A surface that mixes charged side chains, exposed backbone and small hydrophobic patches poses a problem of compensation: a binder must cover the greasy parts while replacing the water it strips from the polar ones. This site on a DUF192 domain-containing protein from Betaproteobacteria was such a surface, built mostly of loops, and the binder was an antibody Fv.

Target sequence: MRVLLSCLLLWFSSLVQAQAGLPVTELGIGMFRVQAEVADTQGSRARGLMYRRTLPAHTGMLFVFEQPAEQCFWMKNTLLPLSIAFIDDAGHIVNVEDMQPMTETSHCSAKPVRYALEMNQGWFQSKGFGPGTPVRGIVR

Starting Fv: VH: EVQLVESGGGLVQPGGSLRLSCAASGYTFSDYSMNWVRQAPGKGLEWMGWINTELDLTIYADSVKGRFTFSLDTSKSTAYLQMNSLRAEDTAVYYCARDDPVIGMDYWGQGTLVTVSS VL: DIQMTQSPSSLSASVGDRVTITCKASQNIVLSLAWYQQKPGKAPKALIYSASYLHSGVPYRFSGSGSGTDFTLTISSLQPEDFATYYCQQNYQPPDTFGQGTKVEIK

In silico complex, binder last:
Amino acid sequence: MRVLLSCLLLWFSSLVQAQAGLPVTELGIGMFRVQAEVADTQGSRARGLMYRRTLPAHTGMLFVFEQPAEQCFWMKNTLLPLSIAFIDDAGHIVNVEDMQPMTETSHCSAKPVRYALEMNQGWFQSKGFGPGTPVRGIVR
Amino acid sequence: EVQLVESGGGLVQPGGSLRLSCAASGYTFSDYSMNWVRQAPGKGLEWMGWINTELDLTIYADSVKGRFTFSLDTSKSTAYLQMNSLRAEDTAVYYCARDDPVIGMDYWGQGTLVTVSS
Amino acid sequence: DIQMTQSPSSLSASVGDRVTITCKASQNIVLSLAWYQQKPGKAPKALIYSASYLHSGVPYRFSGSGSGTDFTLTISSLQPEDFATYYCQQNYQPPDTFGQGTKVEIK
């Protein structure tokens, strides 16, 4: 039913209860609880936060890759000023990059990572989060 | 202090055109996008669209797409709304509202009334 | 398009009363919800952003809560200056959409 629902309902588009919203998970970083949409498919990762005009306080997008690798991000079609934290398999931040809207400059992880978290620009720095900071609540 | 002042409203006949202005002050104009929102008399709020001040990019609501055009003059810190092919149902108070990526529409102008009537 | 449904459409309350207004989104909007206050003849004023954060200068008697599809604005002790119409609005994805409004009348 779920597989059938996702395939057929894209055809109808009007079955709102199965609307292709991304899964949402809660992460813990320091004392903050972050509500993150999860991009764990090729399509959802490629789209990311493109075309979004507003990103609420303490919300973001968690990118999940199938295996650790150097991951590179750019801001093509992305209207929001964002920061990205690259996160290793142990759930620790490797590096943080500030990214300018609508640029194709590559921002890459400093070593192989399985996860990346995009937040509003400055979110990590303003809270003193950086390399070594644990990100709790990431689900395989 | 952030201030937005709309102007250019008035009475216009159906099929006519009108240009509204939104003069911004108290902040760096290029750091924020601009929304346009209207409110028909006695009715709720209707988002009409958005224009980015740095990225030549606009989004229009379907109700105004093709008839209305947003533009900017950054040297004057002013946003413009060009309305063409006006209809009676376009009668409303027209607001501009600054767009913050976290807060959304954080500051609004006082509005300008457009009346479309014969 | 994401539909926003407010309840009730109007209410009457006394000074000092606790008032709650609800807003339902037709799909998950996470926390992408704002509340506005509009007094007669005036522009809307930002009250709450990101579902629960007060805008600068907004009295603490206002609070917002909720996530996903169900959201609430609460006025803990209604004051005479709170006579207004209140709107919720989603900014999760274009087009931005507003609830139909809730008119609060003070007895």
């Amino acid at each position: 039913m779920r597989v059938l629902l996702s395939c057929l309902l894209l055809w109808f588009s009007s079955l709102v209860q199965a609307q292709a919203g991304l899964p949402v998970t809660e992460l813990g970083i320091g004392m903050f609880r972050v509500q993150a949409e999860v991009a764990d498919t090729q399509g959802s990762r490629a789209r990311g936060l493109m075309y979004r005009r507003t990103l609420p306080a303490h919300t973001g997008m968690l990118f999940v890759f199938e295996q650790p690798a150097e991951q590179c991000f750019w801001m093509k079609n992305t209207l929001l000023p964002l920061s990205i934290a690259f996160i290793d398999d142990a759930g620790h931040i490797v590096n943080v990059e500030d990214m300018q809207p609508m640029t194709e400059t590559s921002h890459c992880s400093a070593k192989p990572v399985r996860y990346a978290l995009e937040m509003n620009q400055g979110w990590f720095q303003s809270k003193g989060f950086g390399p070594g900071t644990p990100v709790r609540g990431i689900v395989r | 202090e952030v201030q937005l002042v709309e102007s250019g409203g008035g009475l216009v006949q159906p099929g006519g055109s009108l240009r509204l202005s939104c003069a911004a002050s108290g902040y760096t104009f290029s750091d924020y996008s601009m929304n346009w929102v209207r409110q028909a008399p006695g009715k709720g709020l209707e988002w009409m669209g958005w224009i980015n001040t740095e990225l030549d990019l606009t989004i229009y609501a379907d109700s105004v797409k093709g008839r209305f055009t947003f533009s900017l003059d950054t040297s004057k810190s002013t946003a413009y709304l060009q309305m063409n092919s006006l209809r009676a149902e376009d009668t409303a108070v027209y607001y501009c509202a600054r767009d913050d990526p976290v807060i959304g529409m954080d500051y609004w102008g006082q509005g300008t009334l457009v009346t479309v009537s014969s | 398009d994401i539909q926003m449904t407010q309840s009730p459409s109007s209410l009457s309350a006394s000074v000092g009363d606790r008032v709650t207004i609800t807003c339902k989104a037709s799909q998950n909007i996470v926390l992408s919800l704002a509340w506005y206050q509009q007094k007669p003849g005036k522009a809307p004023k930002a009250l709450i952003y990101s579902a629960s954060y007060l805008h600068s200068g907004v009295p603490y008697r206002f609070s917002g809560s909720g996530s996903g599809t169900d959201f609430t604005l609460t006025i803990s002790s209604l004051q005479p200056e709170d006579f207004a119409t209140y709107y919720c609005q989603q900014n999760y994805q274009p087009p931005d959409t507003f609830g139909q409004g809730t008119k609060v009348e003070i007895k």

All structures and binding effects described here were predicted by computation, and none was measured. Numbering runs sequentially along each chain and follows no antibody scheme. Binder residues carry a VH or VL label, and unlabelled residues belong to the target.

In the starting model, target R53 formed salt bridges with VH D99 and VL D96 and a hydrogen bond with VH N35. CDR-H3 and the VL loops lay along the target stretch from T54 to A57, while CDR-H2 covered L79, P101 and M102. Each candidate was made from the baseline, meaning the best design up to that point, and compared with it.

## Candidate 1: VL S50W

VL S50W was strongly disfavored by the calculation. The CDR-L2 serine had rested against P56 and hydrogen-bonded to the backbone of A57. The variant could not be placed reliably, so its contacts were unknown, but an indole probably could not fit where the small hydroxyl had reached the main chain.

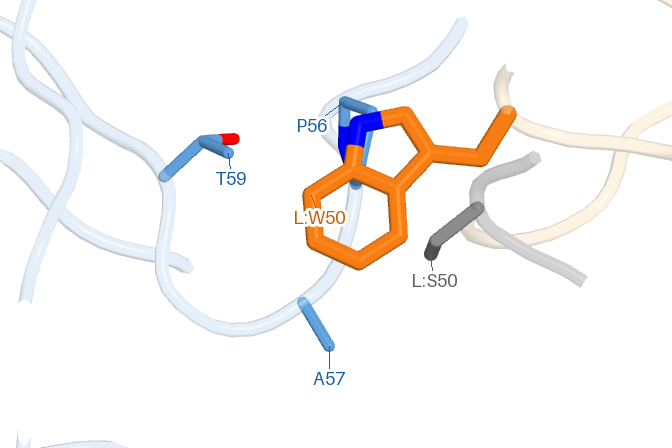
VL S50W beside P56, A57 and T59, with the old side chain in gray, the new one in orange and target residues in blue. Dashes in these pictures mark polar contacts in a single prediction; the text goes by what most predictions agree on, which may be fewer bonds.

## Candidate 2: VH L57G/D100V/V102L

VH L57G/D100V/V102L was far inferior by the score. In the baseline, VH L57 of CDR-H2 covered L79, while in CDR-H3, VH D100 grazed T54 and VH V102 lay against A57. No dependable complex emerged. Glycine may have given up useful packing, or leucine may have crowded the target loop, but the edits could not be judged separately.

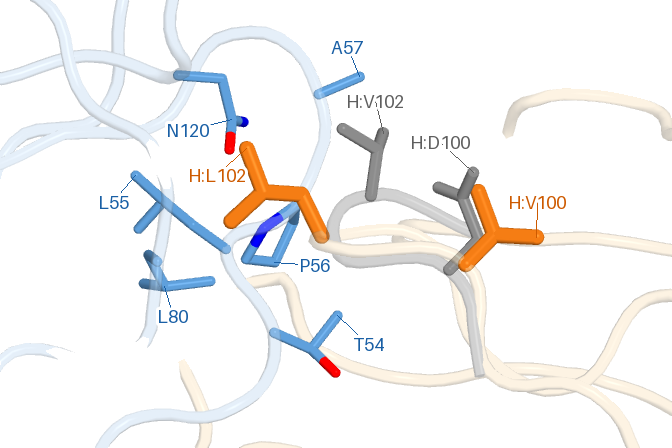
VH D100V/V102L, overlaid on the baseline pose, with target T54, L55, P56, A57, L80 and N120.

## Candidate 3: VH P101T

VH P101T left the score essentially unchanged and was not kept. This CDR-H3 position retained its main-chain hydrogen bond with the backbone of target L55, while its side chain moved from P81 to L80. One small packing contact apparently substituted for another.

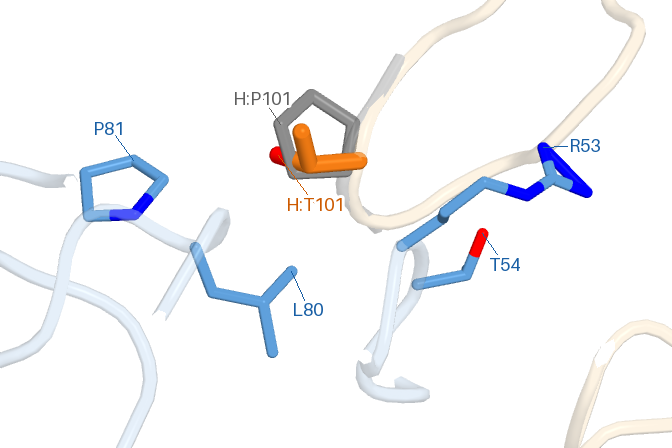
VH P101T with target R53, T54, L80 and P81.

## Candidate 4: VL D96Y

VL D96Y was expected to hurt badly. The edit removed a CDR-L3 carboxylate that had paired with R53, and the binding mode became uncertain. Lost charge pairing was a likely cause, although the bulk of the ring may have contributed.

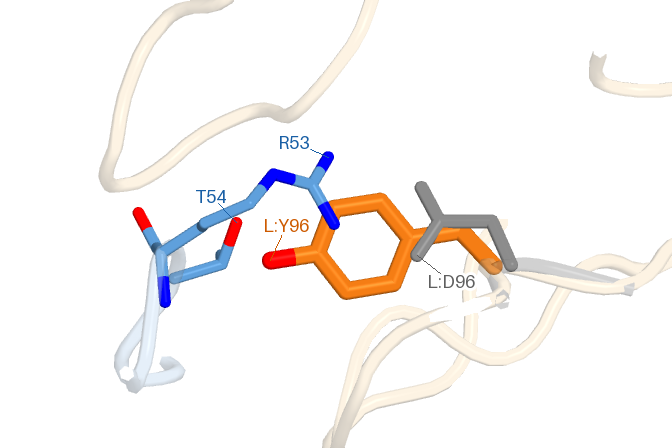
VL D96Y, superimposed on the baseline pose, near target R53 and T54.

## Candidate 5: VL S32D

The calculation heavily disfavored VL S32D. This CDR-L1 serine had only brushed P56, yet the aspartate variant yielded no trustworthy pose. So slight a contact did not explain the loss. One possibility was that the new charge became partly buried without a partner.

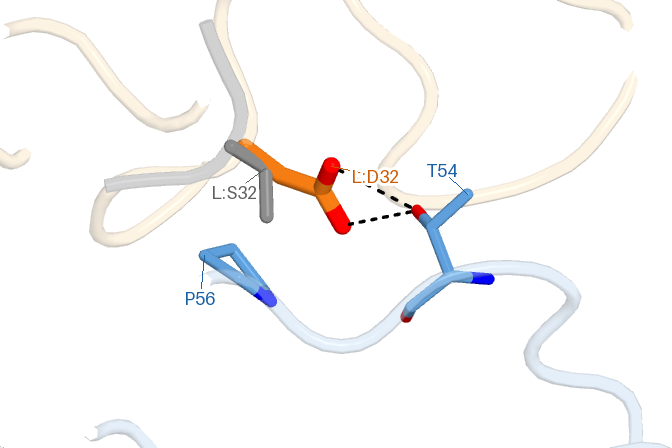
VL S32D next to target T54 and P56.

## Candidate 6: VL S50R/Y53N/P94G

By the score, VL S50R/Y53N/P94G was much inferior. In CDR-L2, VL S50 and VL Y53 had together held P56 and A57, and in CDR-L3, VL P94 had lightly touched R53. The variant had no well-defined placement. Losing the small serine may again have mattered, but so might losing the aromatic ring or the rigidity of proline.

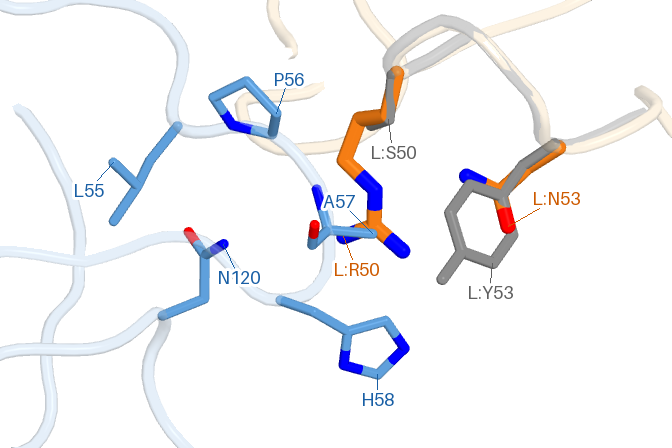
VL S50R/Y53N, laid over the baseline pose, with target L55, P56, A57, H58 and N120.

## Candidate 7: VH L57V/D99E

VH L57V/D99E was favored by the calculation and became the baseline. VH V57 still covered L79 and also met M102. In CDR-H3, VH E99 preserved the salt bridge to R53 and added contact with T54, plausibly because its extra methylene offered more reach and packing surface. Both edits kept the chemical character of their positions, and either could have supplied the gain.

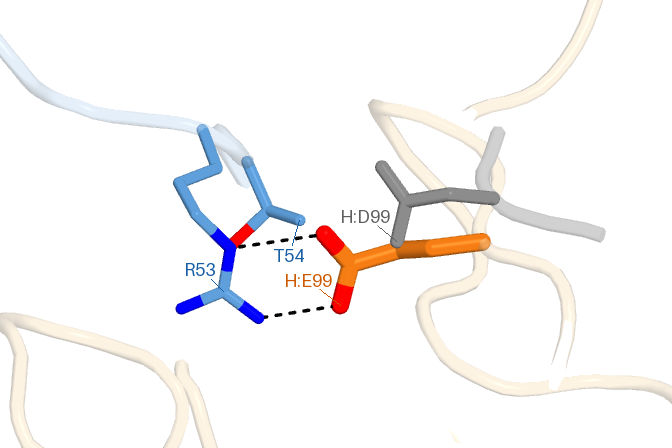
VH D99E with target R53 and T54.

## Candidate 8: VH P101T/I103A, VL N91D

Combining VH P101T/I103A with VL N91D was expected to help, and all were carried forward. VH T101 kept the backbone bond to target L55 and picked up L80. VH position 103 had no persistent target contact before or after. In CDR-L3, VL D91 still packed against and hydrogen-bonded to T54, although the asparagine's backbone bond was absent from this model.

Extra negative charge near R53 or a subtle adjustment of CDR-H3 might have been responsible. VH P101T alone had been neutral in the starting design, but that did not settle its role here.

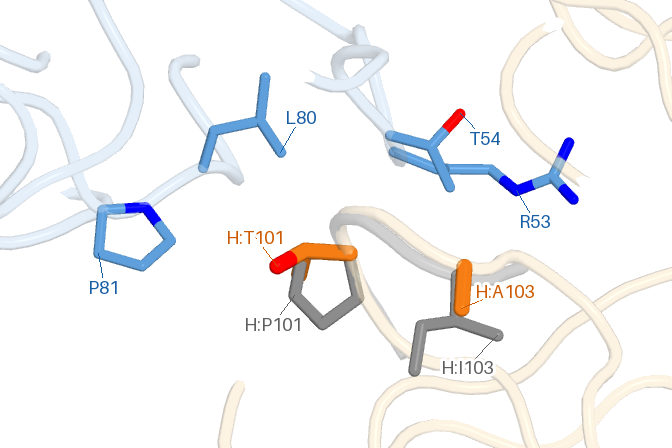
VH P101T/I103A with target R53, T54, L80 and P81.

## Candidate 9: VH V57Y/T101V, VL D91N

VH V57Y/T101V with VL D91N scored about level with the baseline, which stayed in place. VH Y57 touched M102 as well as L79, whereas the valine in the latest baseline model reached only L79. VH V101 reproduced the threonine's contacts with target L55 and L80, and VL N91 regained the backbone bond to T54. These positions seemed to tolerate such alternatives, though opposing effects could have cancelled.

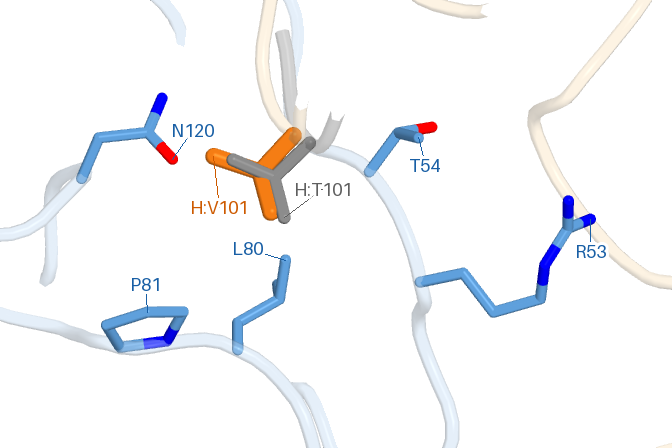
VH T101V among target R53, T54, L80, P81 and N120.

## Candidate 10: VH T101Q, VL D91R

Pairing VH T101Q with VL D91R was sharply disfavored by the calculation. VH Q101 held the backbone bond to target L55 and traded L80 for P81. VL R91 bonded to T54 only through backbone and brought a positive charge close to R53. Elsewhere, VH N35 and VH E99 lost their bonds to R53, and VH E99 also left T54. Repulsion between the arginines was the natural reading, but a cost from the glutamine could not be excluded.

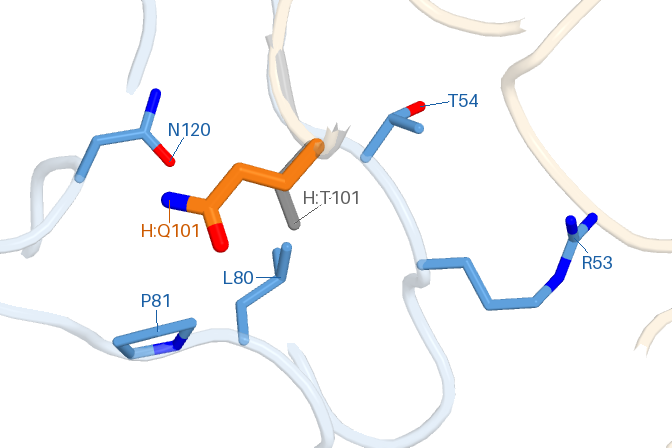
VH T101Q among target R53, T54, L80, P81 and N120.

## Candidate 11: VL P94D

VL P94D was superior by the score and entered the baseline. Where proline had only skimmed R53, aspartate formed a salt bridge, joining VH E99 and VL D96 around that residue. A guanidinium group can donate hydrogen bonds in several directions, which probably let it accommodate another carboxylate. Here the gain could be assigned to a single edit.

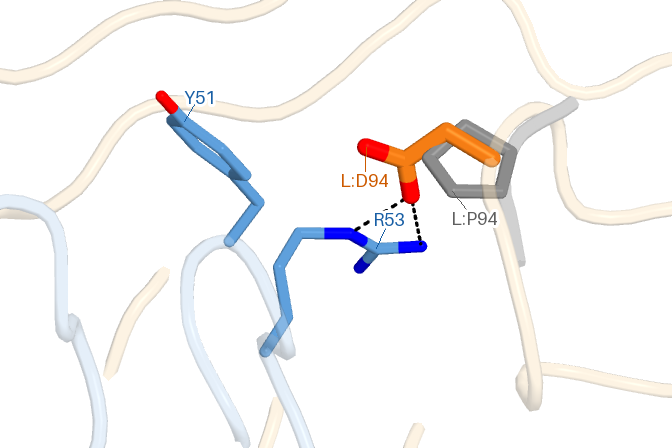
VL P94D beside target Y51 and R53.

## Candidate 12: VL S32K

VL S32K was expected to hurt severely. In place of the serine's glancing contact with P56, lysine hydrogen-bonded to both the backbone and side chain of T54. However, the Fv shifted, separating VH L55 from L79, VH I59 from R53 and VL L31 from Q35. The new bonds apparently did not repay that lost packing. With aspartate also disfavored here, the position seemed to need a small, neutral residue.

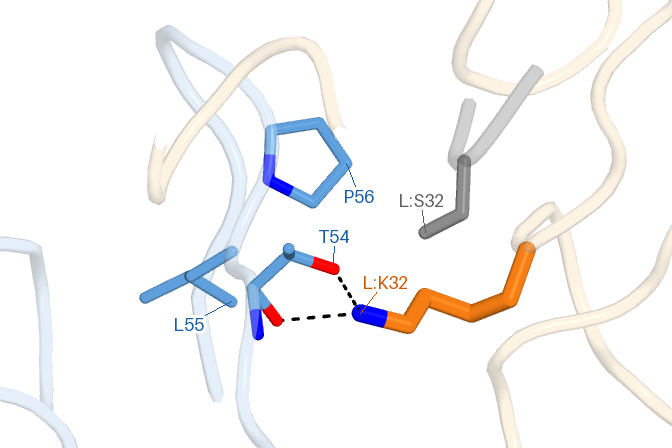
VL S32K with target T54, L55 and P56.

## Candidate 13: VL Y92W

VL Y92W came out inferior by the score. The CDR-L3 tyrosine had both packed against and hydrogen-bonded to E37 and R52, and tryptophan kept only the packing. VL V30 also lost contact with E37, while VL Y53 gained H58. The comparison suggested that the phenolic hydroxyl was worth more than a larger ring at this charged patch.

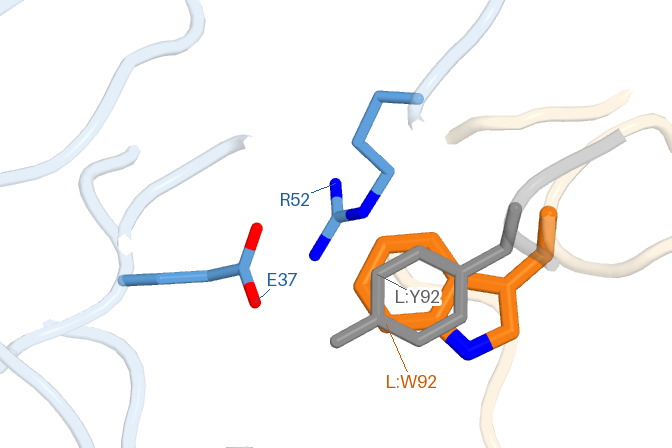
VL Y92W against target E37 and R52.

## Candidate 14: VL S50F/D91E

The calculation disfavored VL S50F/D91E by a wide margin. VL F50 lay against P56 and T59 but lacked the serine's bond to the A57 backbone. VL E91 lost the aspartate's hydrogen bonds to T54 and scarcely reached it.

Other contacts rearranged as well. VH V102 moved from A57 to P56, VH I59 left R53 and VH E99 left T54, while VH V57 gained M102 and VL N28 made a backbone bond with G21. Both replacements may have been too large for the original polar geometry, though neither was tested alone.

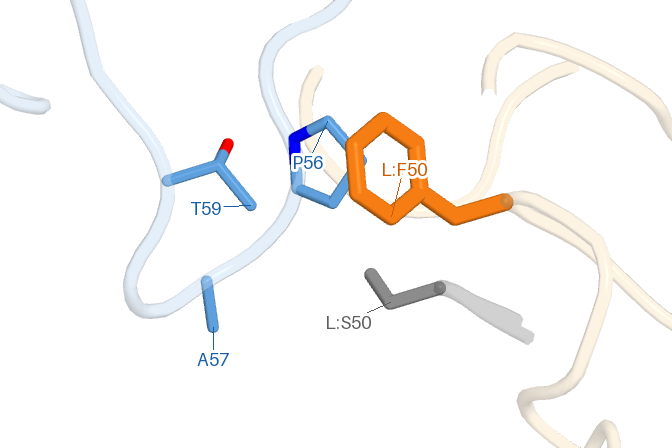
VL S50F beside target P56, A57 and T59.

## The resulting design

Candidate 11 was the best overall, carrying VH L57V/D99E/P101T/I103A and VL N91D/P94D. It was far superior to the starting Fv by the score, and its interface was predicted with confidence.

Final Fv: VH: EVQLVESGGGLVQPGGSLRLSCAASGYTFSDYSMNWVRQAPGKGLEWMGWINTELDVTIYADSVKGRFTFSLDTSKSTAYLQMNSLRAEDTAVYYCAREDTVAGMDYWGQGTLVTVSS VL: DIQMTQSPSSLSASVGDRVTITCKASQNIVLSLAWYQQKPGKAPKALIYSASYLHSGVPYRFSGSGSGTDFTLTISSLQPEDFATYYCQQDYQDPDTFGQGTKVEIK

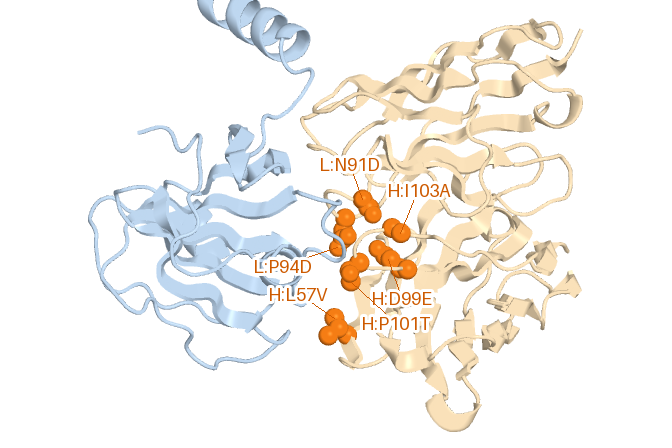
The whole final complex, with the target in pale blue, the binder in pale orange and side chains that differ from the start as orange spheres.

## What this target wanted

Above all, the predictions favored an acidic pocket for R53, formed by VH E99, VL D94 and VL D96, with a hydrogen bond from VH N35 and packing from VH W47, VH W50 and VH I59. Along T54 to A57 they favored short polar side chains: aspartate or perhaps asparagine at VL 91, and serine at VL 32 and VL 50. Tyrosine at VL 92 suited E37 and R52. VH 101 bonded through its backbone and appeared to accept proline, threonine or valine, while hydrophobic residues at VH 55 and VH 57 covered the L79 patch.

The predictions argued against replacing the VL 96 acid with an aromatic ring, placing positive charge near R53, enlarging VL 50 or putting either charge at VL 32. New contacts were a poor trade when they came at the cost of established hydrogen bonds or a shifted pose.